# A helical minibinder against a ferrichrome-binding protein from Aliivibrio fischeri

Target sequence: MHHQDQLAELSYKTSRLMIEHLDSVIVTEQASQVVLNKIVALLTPQVTQGLPPYFHDIETIKEAEIWLKKMSNESQLFMVSAKNTNDIIGFLFLSGSDNKEVHLGYLLGDEYWHKGYGSELLGGLLDYLHEHPSIERLVGGVDKDNIASAKLLEKVGFTTKEEKHPMVVFYEYIFNHT

Starting binder, 73 residues: PSSEERARILRAEKKGMKIFDALPKEIQKRLKEAAKKMTLEEMKEEARKLGLTDEEDIEGLALFVLWKANSIA

This is the structural model for those sequences.
Amino acid sequence: MHHQDQLAELSYKTSRLMIEHLDSVIVTEQASQVVLNKIVALLTPQVTQGLPPYFHDIETIKEAEIWLKKMSNESQLFMVSAKNTNDIIGFLFLSGSDNKEVHLGYLLGDEYWHKGYGSELLGGLLDYLHEHPSIERLVGGVDKDNIASAKLLEKVGFTTKEEKHPMVVFYEYIFNHT
Amino acid sequence: PSSEERARILRAEKKGMKIFDALPKEIQKRLKEAAKKMTLEEMKEEARKLGLTDEEDIEGLALFVLWKANSIA
């Protein structure tokens, strides 16, 4: 029922990362332009080849603006930033029509891969959600070729769901609260 | 799947995305909720109920909604 409001309040830090809602970042026109430039810079073919089609072919500021409006309308969108530089290095997406099942997505620019940032981002998210109970489960799909992400999800407690897509393995994390 | 089959699937899903985006918001919401509990073949049948007859369009819409409804991006 509600609640985008609880997810919209999500904010956390890790040892190297800061995760903040888009609305906390785009408080000026300058900040909005920085975000649009980062969308174009981070959504490269290499990053997007394992993501759903609506992440593809975002090459201009105008296209990034359309994409941002669409993503913000469909999900809670968070900036992932490096604390030491304040550079935006990725995005986190949380979406769901109720407080039971929330769909998780994230991406990092390809220059930040293989440095433990994905594990750090996801671990921080799970820590936050355990400390602020609000949802019953997280769900997400991983491209079958993305073995590293699949192993990461399994290590932190996600389990596979039944297969529904030839290219994607679906995972879920169930929060225990009785 | 092979590299060639992956490319075919992605082309179909891009067509499916365009079809999905053109649907009324109420239908979009229903498809996303249905996809949480449906198989690929069941989603293809939902696409046929919407009036789609081209098999690539049917497959593309079904695949797109299944990934979108249950995805890590």

The site comprises the target's G50–D57 stretch, the helix bearing K70 and E74, strands that include F93, H103 and F170, and loop residues D145 and K164–M167. The binder meets it mainly through helix 1, helix 4 and a short C-terminal tail. All structures are computed, and the effect of each replacement is inferred from a prediction, not measured.

## Helix 4 and the chain ends

The first design carries L66M, at a helix 4 leucine that rests against the target's K164. Predicted affinity is essentially unchanged, and the starting binder remains the current lead. Methionine keeps the K164 contact, suggesting that either flexible nonpolar side chain can lie along the lysine's hydrocarbon stem.

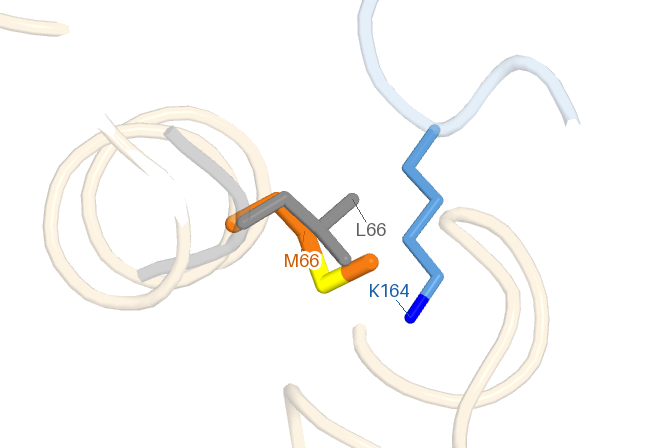
L66M beside the target's K164, with the old side chain gray, the new one orange and target residues blue. The close-ups each come from a single predicted structure, whose polar contacts are dashed; the description keeps to bonds found in a majority of the models.

L63Q and W67I come next. The binder's L63 lies against the target's H165 and P166, while W67 spans G50–P53, H165, M167 and V168. This design comes out behind in the prediction. Glutamine retains only P166, and isoleucine only P52, H165 and V168. Reduced nonpolar coverage is a likely cause, though either replacement could be responsible.

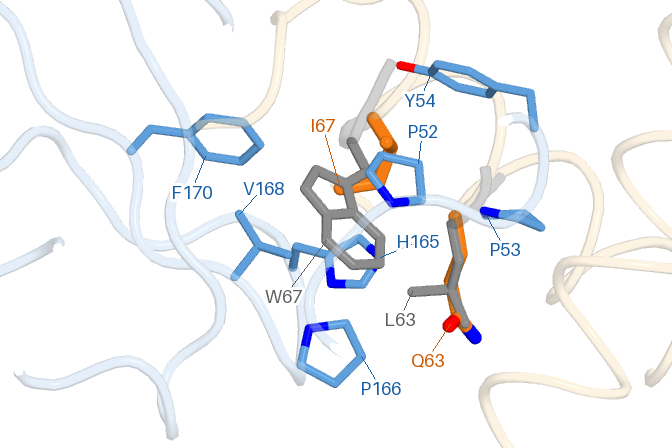
W67I and L63Q with the target's P52, P53, Y54, H165, P166, V168 and F170.

P1M and I72A alter both ends of the binder, where P1 grazes the target's P166 and M167 and I72 touches G105. The pair is computed to be favorable and becomes the current lead. M1 settles against P166 and M167, while A72 meets the target's F93, H103 and L104 and makes a backbone hydrogen bond to S95. A smaller side chain may let the tail sit closer to the strands, but the methionine could also account for the gain.

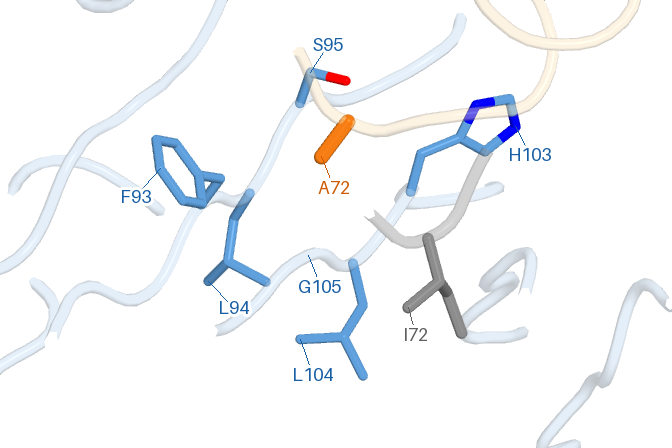
I72A with the target's F93, L94, S95 and H103–G105, the old binder laid onto the new pose.

The next design combines R6K, L66F and K68R. In the current lead, R6 forms salt bridges with the target's D143 and D145 and touches M167; L66 only skims K164, H165 and F170; and K68 lies against Y54 and pairs with E74. Predicted affinity is lower, and the design is set aside. The pose shifts, with F66 against K164 and R68 still engaging Y54 and E74. K6 loses D143, perhaps because lysine spans neighboring carboxylates less readily than arginine, although its share of the decline is unknown.

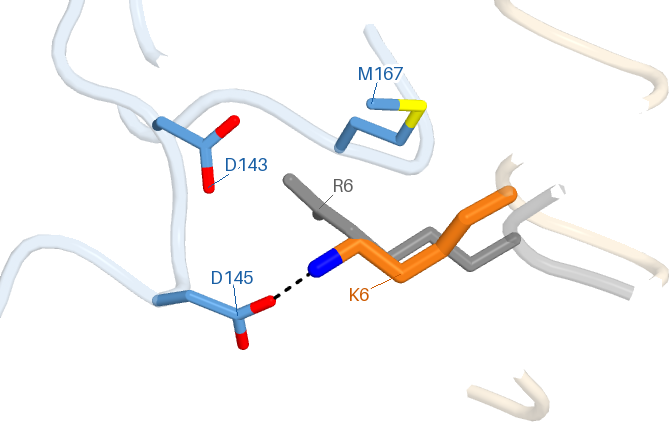
R6K with the target's D143, D145 and M167.

M38G, L66I and N70E are then made together. The binder's M38 has only a glancing contact with the target's K164, L66 remains at the edge of the interface, and N70 touches F170. The combination comes out ahead in the prediction, and all three replacements pass into the current lead. G38 stays peripheral, while I66 fits against K164, H165 and F170. E70 contacts the target's V139 and F170 and forms salt bridges with K161 and K164. These lysines plausibly offset the nearby negative charge of the target's E101, but no replacement can be credited alone.

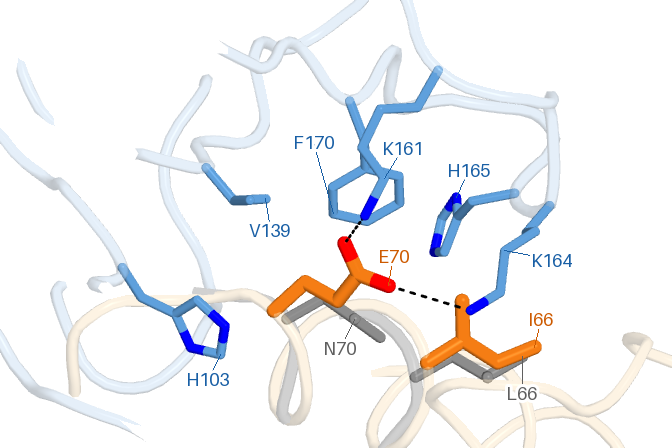
N70E and L66I with the target's H103, V139, K161, K164, H165 and F170.

## Helix 4 and the neighboring helices

L40Y changes a helix 3 residue that just brushes the target's K164, and W67M replaces the ring that now covers L51, P52, P53, V168 and F170. The design falls far behind in the prediction. Y40 adds no real contact, and M67 reaches only P52 and Y54. A narrow methionine probably cannot cover the same surface as tryptophan, though the tyrosine may contribute to the loss.

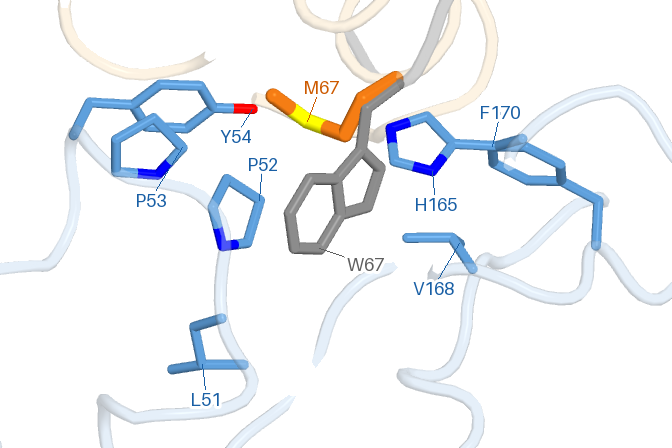
W67M with the target's L51–Y54, H165, V168 and F170.

E70V, on its own, replaces the binder glutamate that touches the target's V139 and F170 and pairs with K161 and K164. It is computed to be unfavorable. Valine keeps F170 but gives up V139 and both salt bridges. Attraction to the lysines thus appears to be worth more than relief from the repulsion of the target's E101.

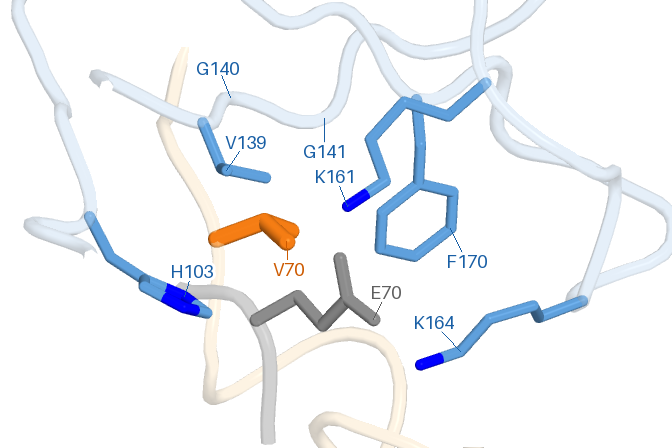
E70V with the target's H103, V139–G141, K161, K164 and F170.

E70D shortens the same acidic side chain, in a design that also carries E13M at a helix 1 glutamate hydrogen-bonded to the target's H165. The prediction is about level, so the current lead keeps both glutamates. D70 loses K161 but still pairs with K164 and touches H103, V139 and F170. M13 trades the hydrogen bond for nonpolar contact with H165 and M167. Either acid may serve at position 70, although the two replacements could be offsetting each other.

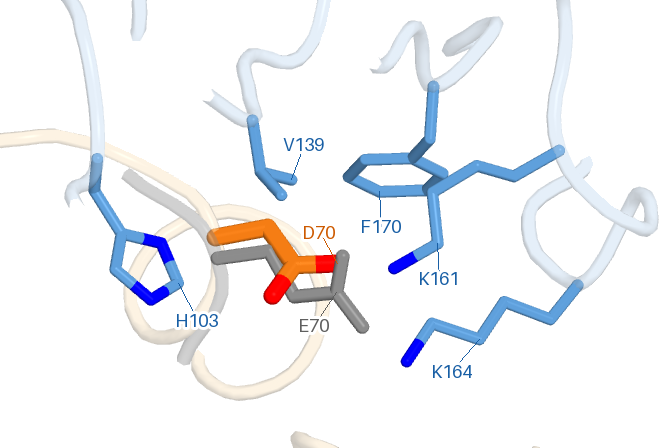
E70D with the target's H103, V139, K161, K164 and F170.

L40W and L63H place rings at two binder leucines, the first only marginally in contact with the target's K164 and the second resting on H165 and P166. Predicted affinity is much lower. W40 reaches H165 and P166, while H63 hydrogen-bonds to H165 and touches M167. Elsewhere, the binder's E13 loses its bond to H165, and I66 and W67 lose K164 and F170, respectively. The added bulk may disturb the fit around this target loop.

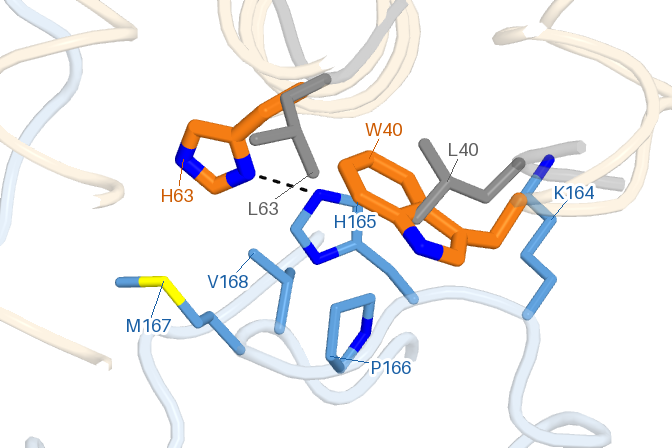
L63H and L40W with the target's K164–V168.

K36S shortens a helix 2 lysine whose link to the target is a backbone hydrogen bond with K164. It comes out behind the current lead in the prediction. Serine preserves that bond, so the contacts offer no clear explanation.

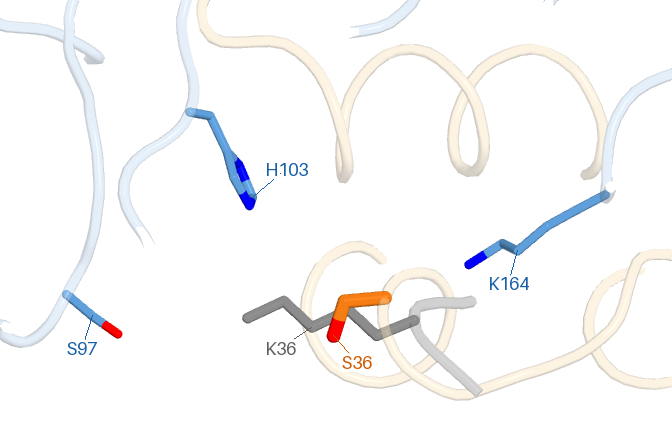
K36S with the target's S97, H103 and K164.

In the design with L63M and I66Y, the old leucine contacts the target's H165 and P166, and the old isoleucine contacts K164, H165 and F170. The pair is computed to be strongly unfavorable. The binder can no longer be placed reliably, so new contacts cannot be assigned. Both designs with an aromatic residue at 66 fare poorly, which may indicate limited room, but each also carries other replacements.

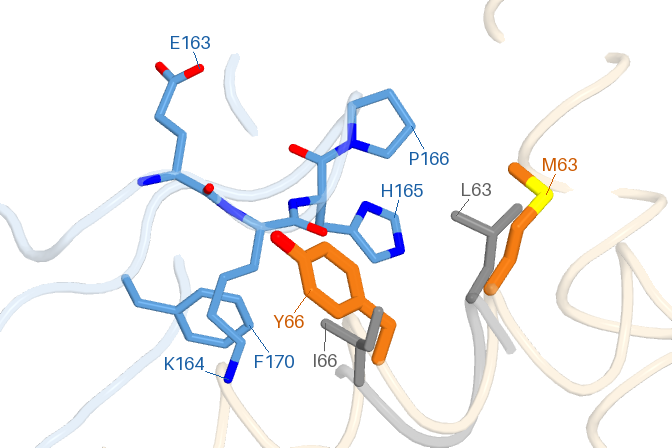
I66Y and L63M laid onto the earlier design's pose, with the target's E163–P166 and F170.

## The nonpolar patch, the aspartate pair and the tail

W67S and S71Y remove one ring and introduce another. The binder's W67 covers the target's L51–P53, V168 and F170, while S71 makes a backbone hydrogen bond to H103. Predicted affinity drops sharply. S67 hardly reaches P52 and H165, and Y71 occupies part of the vacated patch, touching L51, P52 and G141. The binder's E70 also loses V139 and K161. A ring supplied from the tail apparently does not stand in for the tryptophan.

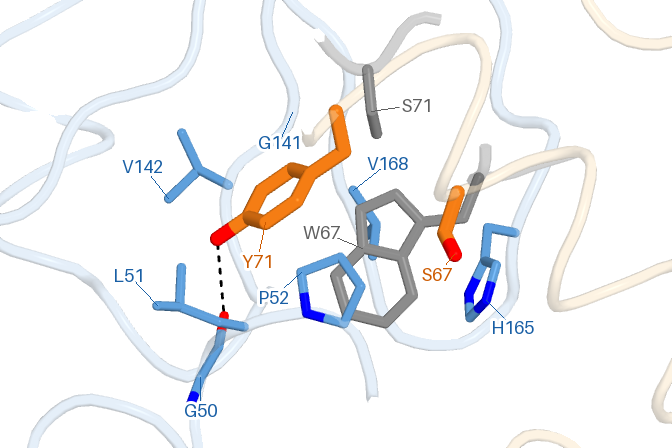
S71Y and W67S with the target's G50–P52, G141, V142, H165 and V168.

R6Y is a single replacement of the helix 1 arginine that bridges the target's D143 and D145 and lies against M167. It comes out far behind in the prediction, and the modelled placement is too uncertain to yield contacts. Tyrosine has no positive charge to offer the aspartates. Together with the lost D143 bridge in the lysine design, this suggests a preference for arginine's broad, charged end group.

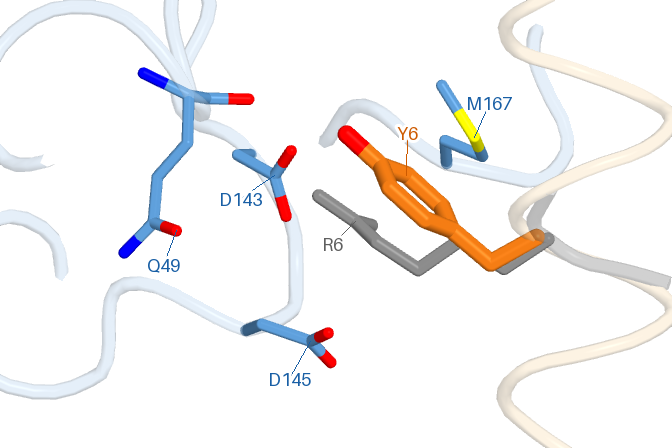
R6Y laid onto the earlier design's pose, with the target's Q49, D143, D145 and M167.

W67Y changes only the binder ring that spans the target's L51–P53, V168 and F170. The computed effect is large and unfavorable. Tyrosine keeps P52, V168 and F170 but misses L51 and P53, and the binder's K68 slips off the target's Y54. Aromatic character alone seems insufficient. The breadth of tryptophan's fused rings probably matters, consistent with the reduced coverage by isoleucine, methionine and serine.

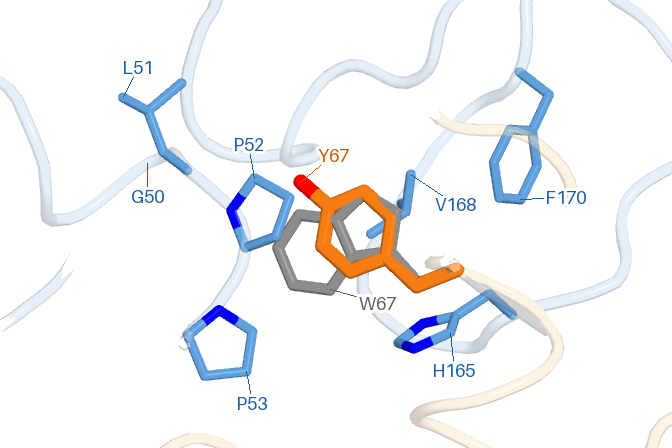
W67Y with the target's G50–P53, H165, V168 and F170.

S71M lengthens the binder serine that has a backbone hydrogen bond to the target's H103. Predicted affinity is lower. The methionine contacts the target's F93, H103 and L104 and forms a main-chain hydrogen bond with G141. However, the binder's A72 loses F93, E70 loses V139 and W67 loses F170. As with tyrosine here, a larger side chain seems to gain contacts at its neighbors' expense.

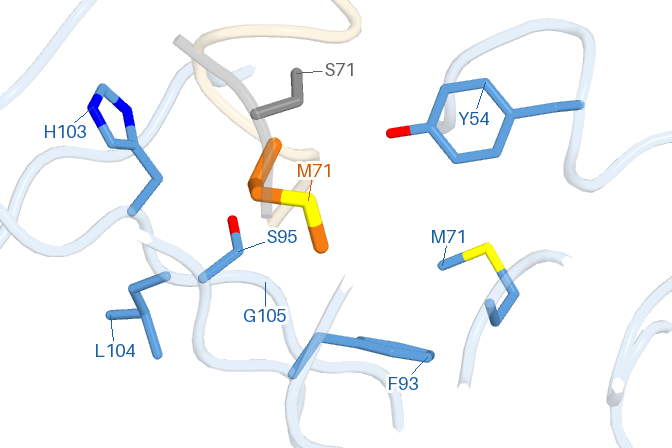
The binder's S71M with the target's Y54, M71, F93, S95 and H103–G105.

A69I enlarges a helix 4 alanine that also makes a backbone hydrogen bond to the target's H103. The design is computed to be strongly unfavorable. The bond survives and the isoleucine adds no contact, while the binder's W67 loses F170 and A72 loses F93 and L104. The effect may be indirect, with the branched side chain altering how the helix end and tail sit.

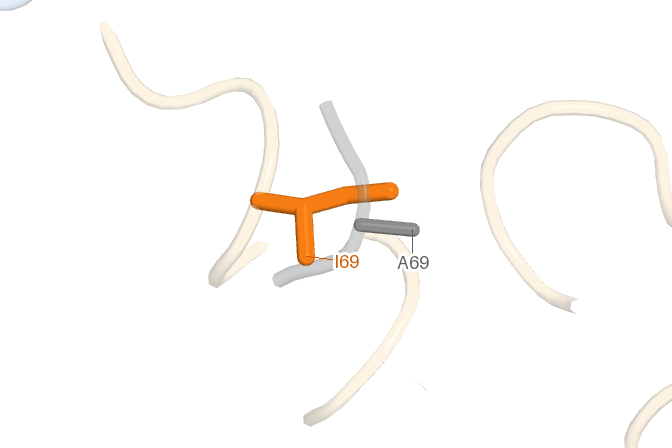
A69I, with no target residue close enough to be drawn.

A73P replaces the binder's terminal alanine, which in the current lead touches the target's M71. Predicted affinity is higher, and the replacement is kept. Proline retains the M71 contact, adds the target's Y54, F55 and F93, and makes a backbone hydrogen bond to Y54. Its rigid nonpolar ring probably suits this aromatic cluster and may also restrain the chain end.

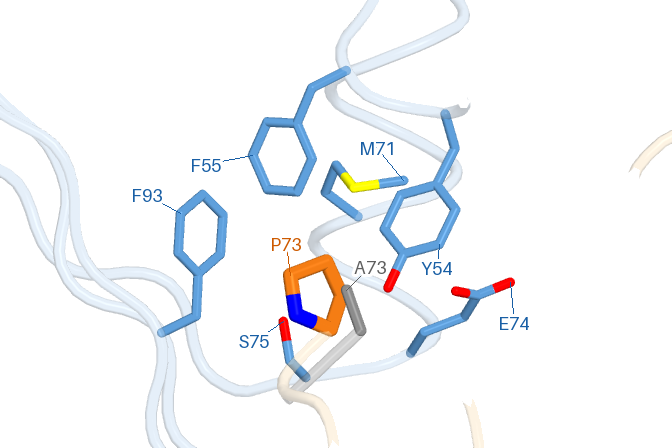
A73P with the target's Y54, F55, M71, E74, S75 and F93.

## The complete interface

The best design overall carries P1M, M38G, L66I, N70E, I72A and A73P. It comes out far ahead of the starting binder in the prediction, and its interface is modelled with confidence.

Final binder: MSSEERARILRAEKKGMKIFDALPKEIQKRLKEAAKKGTLEEMKEEARKLGLTDEEDIEGLALFVIWKAESAP

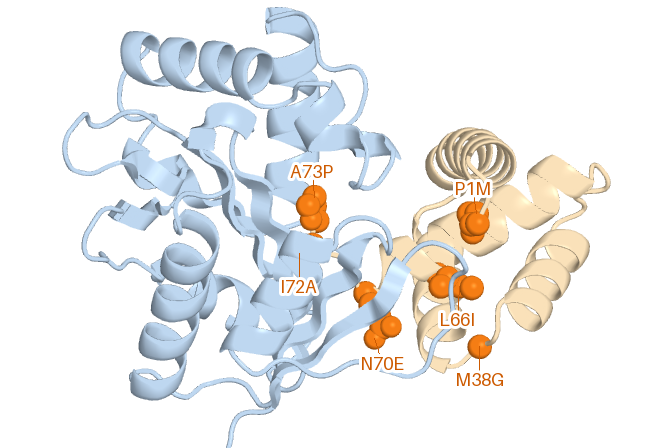
The whole final complex, with the target pale blue, the binder pale orange and side chains that differ from the start as orange spheres.

The predictions favor a binder with tryptophan at 67, covering the target's G50–P53, V168 and F170, and arginine at 6, pairing with D143 and D145. They favor an acid at 70 facing the target's K161 and K164, and proline at 73 against Y54, F55, M71 and F93. Single replacements support each of these choices.

With less certainty, the predictions favor methionine at 1, leucine at 63 and an aliphatic residue at 66 along the target's K164–M167 loop, and alanine at 72 against the strands. Binder residues I9, L10, M17 and F64 provide further nonpolar contact, and K14, D21 and K68 pair with the target's D57, K70 and E74, although none is tested alone.

The replacements to avoid, as computed, are smaller side chains at 67, loss of charge at 6 or 70, added bulk at 69 or 71, and serine at 36. Aromatic residues at 40, 63 and 66 are also suspect, though they appear only alongside other replacements.